The binder covers a patch of loops, strand and helix on a gamma-glutamylcyclotransferase AIG2-like domain-containing protein from Marinoscillum, a surface where aromatic and aliphatic side chains mix with charged ones. Nothing here is measured: every structure and every effect on binding is a model's prediction.

The target's sequence is: MTTYLFAYGFLKTRFHGNRKTETPEIKAELITNGFYPGKMFRVNVYPGVVYDPECGQKVKGEIFKLENAEEMLHVLDRYENALPLVLLDPDYERRMRTIETPSGPLDCWVYEYLKAVNPATEIKSGEF

The starting design, a helical minibinder of 63 residues, is: QSPMEELVKLLSEEERRLFKEVLDYLERGDVEGAERVIVSMTEKFAAARQMASRVYAVYLANQ

Each candidate makes one or more replacements in the running best, initially the starting design, and is compared with it.

The first candidate is R54S. Binder R54, in helix 4, lies against target Y46 and Y79 and forms a salt bridge with target E80. The predicted call on binding is that it weakens. No reliable bound arrangement emerges, probably because serine has neither the length to cover the rings nor the charge to pair with glutamate.

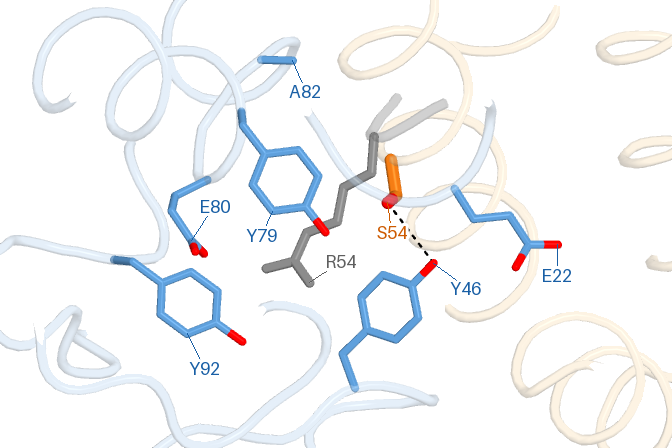
R54S near target Y46, Y79 and E80, with the old side chain gray, the new one orange and target residues blue, as in all the close-ups. Throughout, dashed lines are the polar contacts of just the one model drawn; only those that persist from model to model count as bonds in the text.

A47D+R54K+A57G alters helix 4, where A47 touches target N44, R54 pairs with target E80, and A57 grazes target R78 and Y79. Predicted affinity worsens, and the binder's placement is uncertain. Lysine keeps the charge but lacks arginine's flat guanidinium group, aspartate adds a negative charge, and glycine tends to loosen helices. Any of these could be responsible.

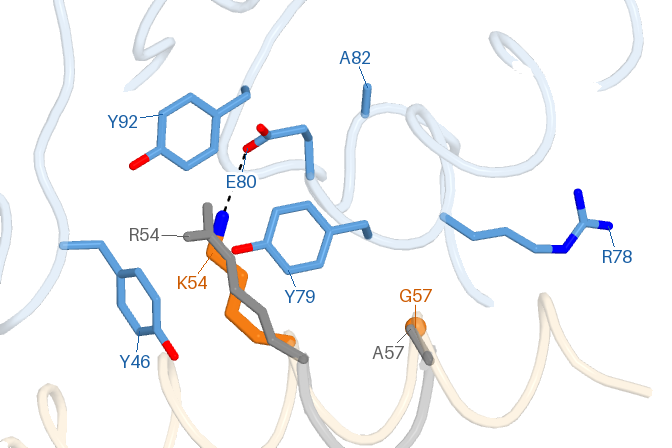
R54K and A57G, with target Y46, R78, Y79 and E80.

R54L puts a branched hydrocarbon where arginine meets the target's tyrosines and E80. Introducing it lowers the predicted affinity and leaves no dependable model of the complex. Leucine could in principle rest against a ring, but it offers the glutamate nothing.

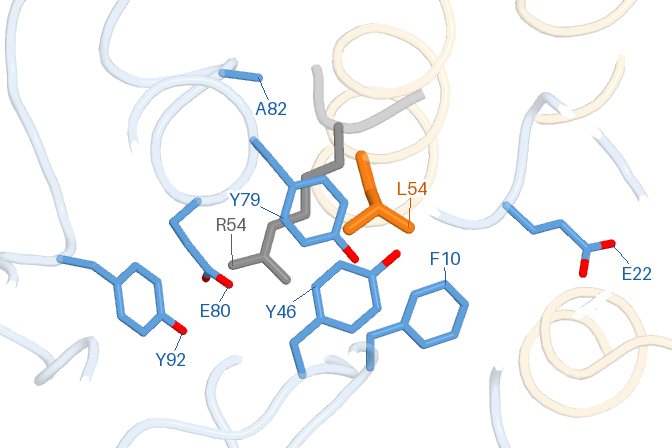
R54L beside target Y46, Y79 and E80.

P3L+L10Y+R54Y combines an aromatic at position 54 with changes in helix 1, where P3 touches target F10, F15 and N18, and L10 touches target V45. Under these replacements, computed affinity moves downward. The binder finds no clear seat. Losing the salt bridge is a plausible cause, though the larger residues in helix 1 may also matter.

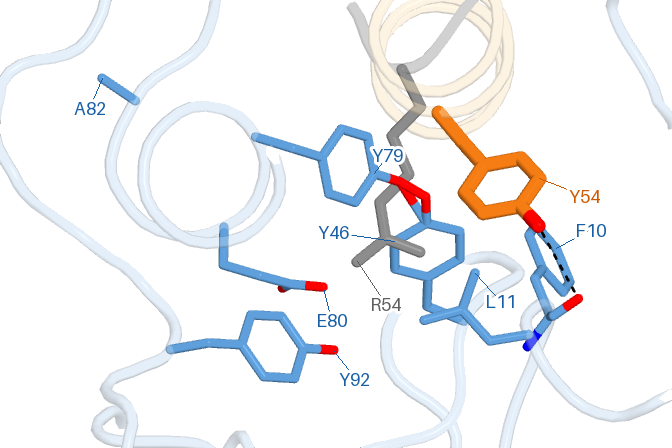
R54Y among target F10, Y46, Y79 and E80.

Q50N shortens a helix 4 side chain that hydrogen bonds to target N44 and leans on target Y46. What this variant does to predicted binding is reduce it sharply, and its docking is unresolved. The amide is retained and only a methylene is lost, which suggests that this position depends on reach.

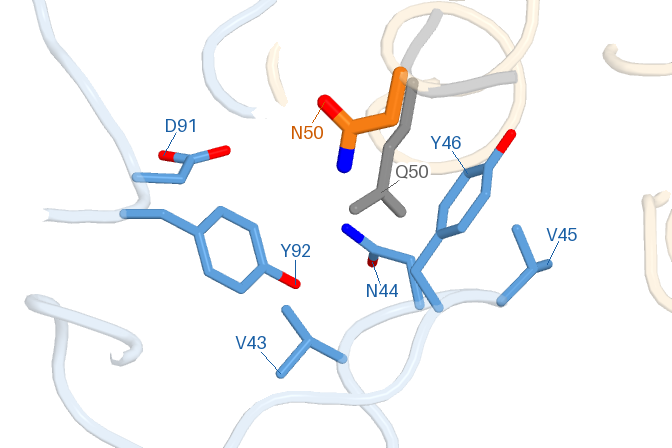
Q50N with target N44, V45 and Y46.

P3A removes the proline ring that meets target F10, F15 and N18. Here the modelled binding comes out about unchanged. Alanine still touches both phenylalanines but not N18, while binder R54 gains a hydrogen bond to the backbone of target Y79. Proline itself seems dispensable, and the starting design remains the running best.

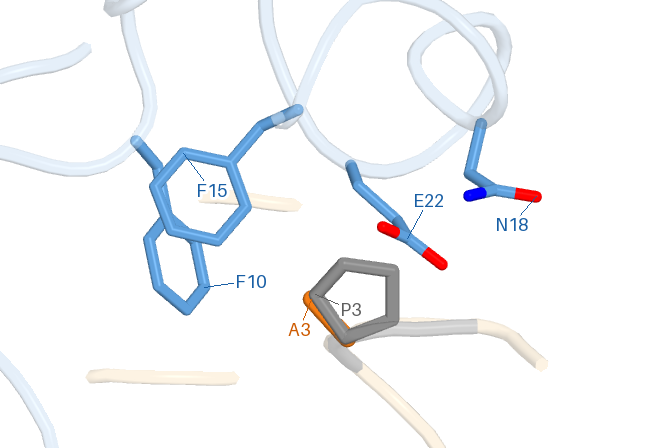
P3A facing target F10, F15 and N18.

In S2P+L7F+R49N, the outgoing S2, in the opening loop, hydrogen bonds to target E22. L7 in helix 1 nestles against target F10, V45 and Y46, and R49 in helix 4 has no lasting partner. Predicted affinity for the target worsens, with no trustworthy pose to inspect. Proline lacks serine's hydroxyl and phenylalanine may crowd leucine's niche, but the effects cannot be separated.

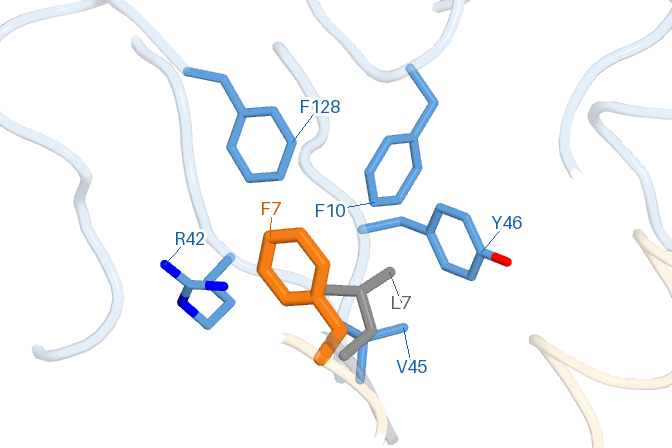
L7F near target F10, V45 and Y46.

L7A+R54L changes both binder residues just described as touching target Y46, the leucine of helix 1 and the arginine of helix 4. Introducing the pair lowers the expected affinity, and the complex is poorly defined. Alanine presumably leaves a gap, but R54L is already unfavorable alone, so this says little about position 7.

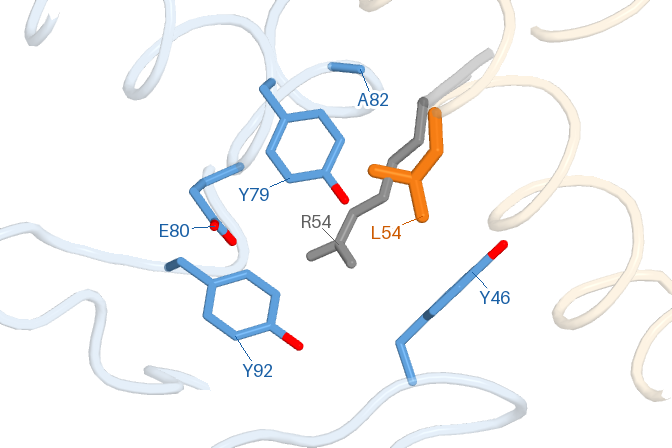
R54L with target Y46, Y79, E80 and Y92.

R54M offers a long, flexible, neutral side chain in place of the arginine spanning target Y46, Y79 and E80. Under R54M, predicted affinity moves downward, again without a settled placement. Methionine approximates arginine's stalk, so length without the charged tip appears insufficient.

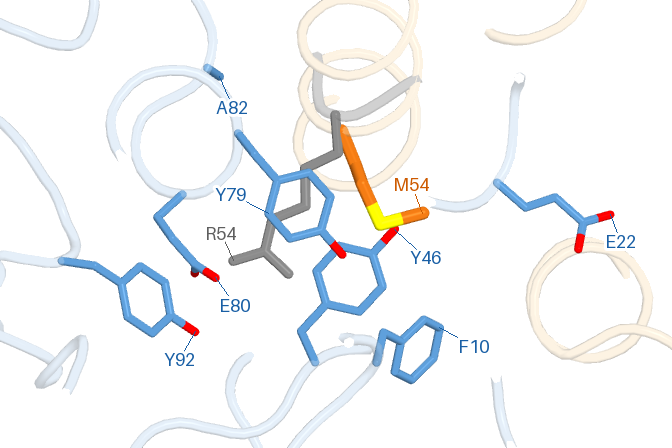
R54M alongside target Y46, Y79 and E80.

Q1F+P3H changes the binder's N-terminus, where Q1 has no persistent contact and P3 rests against target F10, F15 and N18. What the variant does to predicted binding is improve it, and it becomes the running best. F1 only brushes target N18. H3 keeps the contact with target F10 and hydrogen bonds to target E22, including through backbone, while binder R54 gains a bond to the backbone of target Y79. Histidine's polar ring plausibly suits a site that is both aromatic and acidic, though neither replacement is tested alone.

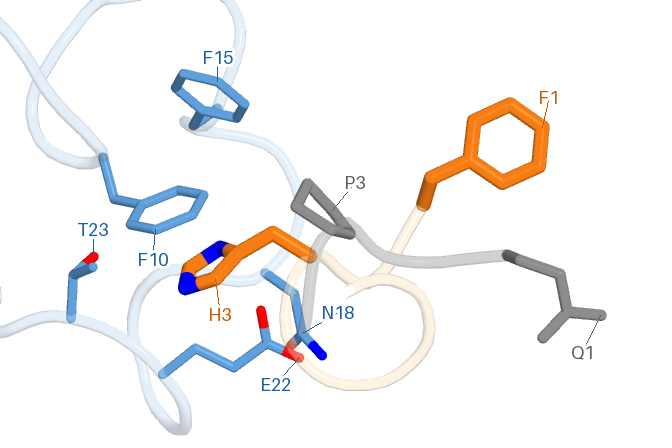
P3H and Q1F, with target F10, F15, N18 and E22.

R54A cuts the arginine back to a methyl group, when it has that backbone bond as well as its tyrosine contacts and salt bridge. The call on predicted binding is a steep weakening, and no credible pose remains. Alanine can supply neither the reach nor the polar tip, the likely reason for so large a loss.

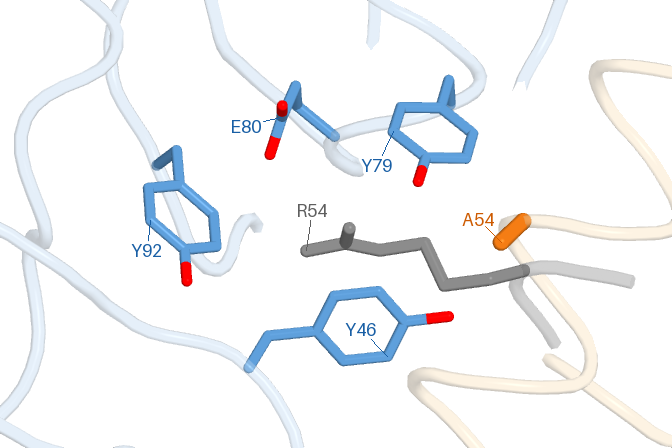
R54A opposite target Y46, Y79 and E80.

V39R lies in helix 3, where valine now makes only glancing contact with target L85. Predicted affinity improves greatly, and the replacement is carried forward. R39 lies against target V86, as do binder E35 and I38, and binder R49 now reaches target L87. No salt bridge appears, so the benefit probably comes from a longer side chain and a wider area of contact with this hydrophobic loop.

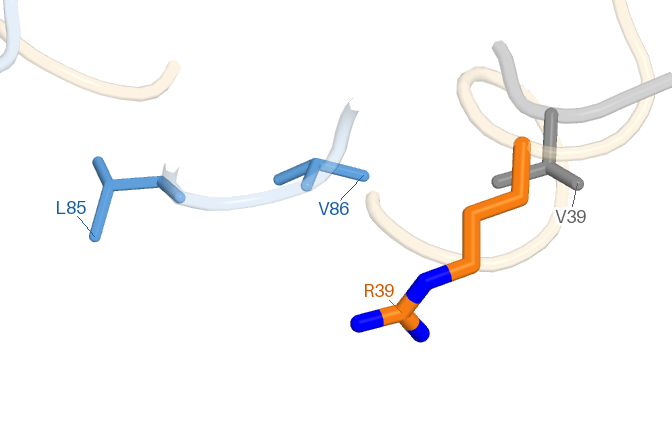
V39R next to target L85 and V86.

M4L+E35M+T42G replaces M4 in helix 1, which touches target E22, E35 in helix 3, which touches target V86, and T42, a loop residue with no regular partner. Introducing them raises the predicted affinity, giving a new running best. L4 stays against target E22 and adds a backbone hydrogen bond to it, M35 stays against target V86, and G42 remains out of contact. Binder H3 gains hydrogen bonds to target N18, and R39 gains one to the backbone of target V86. Methionine should suit a valine neighbor better than glutamate does, but the credit belongs to the set.

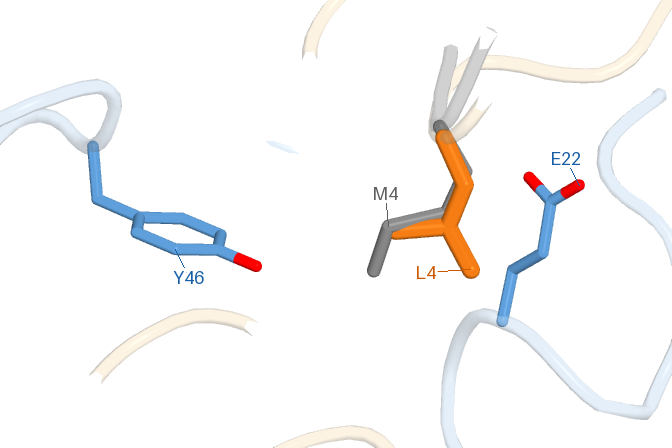
M4L near target E22 and Y46.

H3Q+I38Y+R49W exchanges H3, which engages target F10, N18 and E22, along with I38 and R49, which touch target V86 and L87 respectively. Under this combination, modelled affinity falls a long way, and the binder cannot be placed with confidence. Glutamine gives up the ring, and the bulky aromatics may crowd the target's loop. Which matters most is unknown.

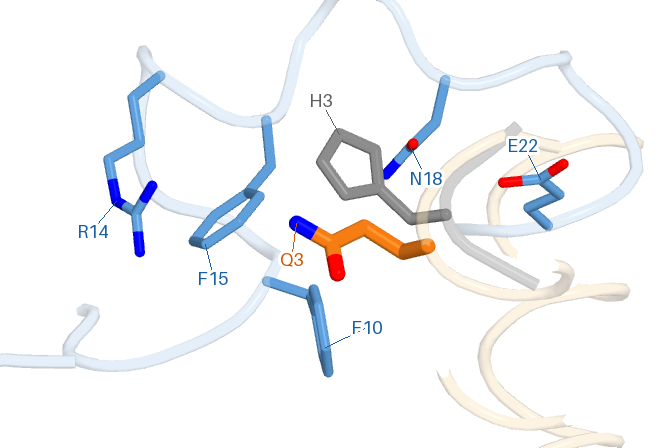
H3Q laid onto the running best's pose, with target F10, N18 and E22.

A46S+R54Y+L60W falls within helix 4. Binder A46 skims target N44, R54 joins the target's tyrosines and E80, and L60 touches target L85. What this variant does to computed binding is reduce it severely, leaving the bound geometry in doubt. The lost arginine fits the earlier pattern, although tryptophan's bulk could contribute.

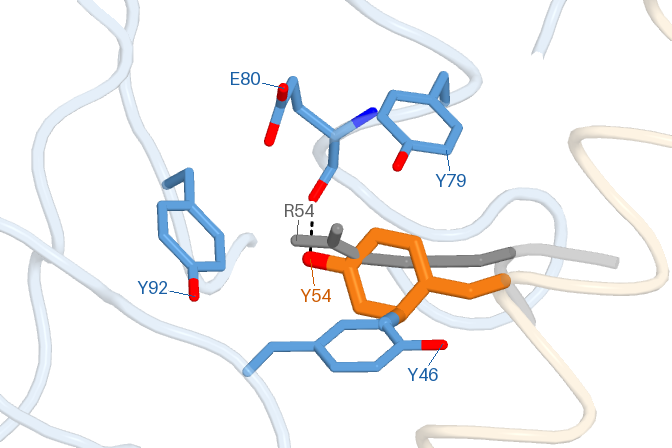
R54Y beside target Y46, Y79, E80 and Y92.

H3Y+M35K+M51I replaces the histidine bonded to target N18 and E22, the methionine against target V86, and M51 of helix 4, which touches target V45 and Y46. Binding is predicted to weaken relative to the running best. Y3 contacts target F10, E22 and T23 and hydrogen bonds to target Y79, but histidine's bonds are gone. K35 and I51 keep their predecessors' partners, while binder A47 loses target N44. The missing hydrogen bonds may explain the decline, as may a charge beside valine or a β-branched residue in the helix.

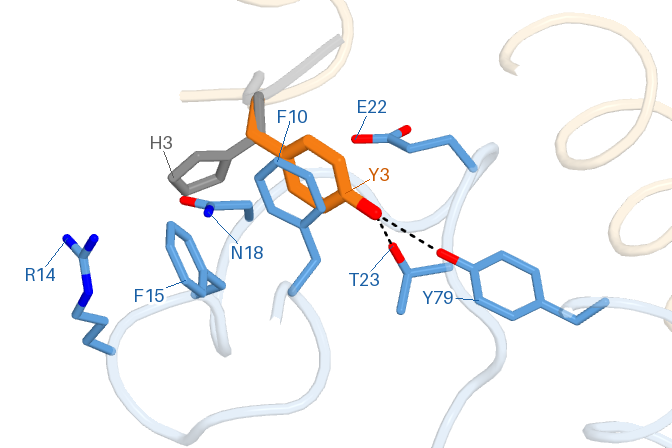
H3Y among target F10, N18, E22, T23 and Y79.

V58Y enlarges a helix 4 residue tucked among target T21, T23, P24 and Y79. Predicted affinity worsens greatly, and no convincing complex forms in the model. A niche that fits valine probably has too little room for a tyrosine ring.

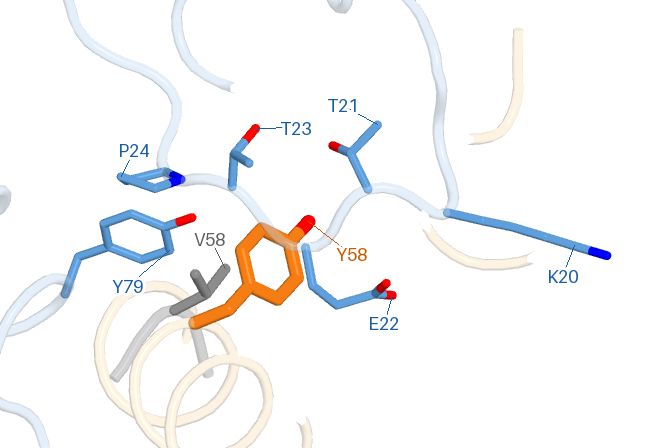
V58Y with target T21, T23, P24 and Y79.

The best design overall carries Q1F+P3H+M4L+E35M+V39R+T42G. Its predicted binding is far better than the starting design's, and its interface is modelled with confidence.

Its sequence is: FSHLEELVKLLSEEERRLFKEVLDYLERGDVEGAMRVIRSMGEKFAAARQMASRVYAVYLANQ

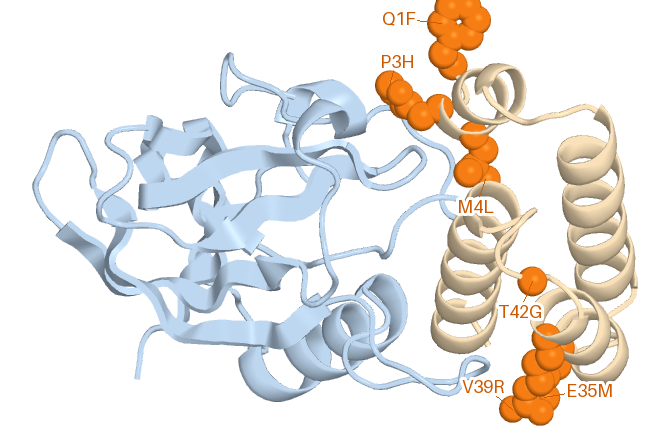
The whole final complex, with the target pale blue, the binder pale orange and side chains that differ from the start as orange spheres.

The predictions favor a binder that preserves the core of helix 4. Position 54 calls for arginine, which covers target Y46 and Y79 while pairing with target E80, and every candidate that replaces it fares worse. Position 50 needs glutamine's reach toward target N44 and Y46, and position 58 suits a compact side chain such as valine. Binder L7, L10 and M51 supply hydrophobic contact around target V45, although they are never varied alone.

Around that core, the predictions favor engaging the target's loops. The clearest gain comes from arginine at binder position 39, which in the final design joins M35 and I38 against target V86, while R49 meets target L87. At the N-terminus, the favored combinations have histidine at position 3 and leucine at 4, with hydrogen bonds to target N18 and E22. The changes to avoid are giving up R54, shortening Q50 and putting a large ring at position 58, with more tentative warnings against bulky aromatics at binder positions 7, 10, 38, 49 and 60.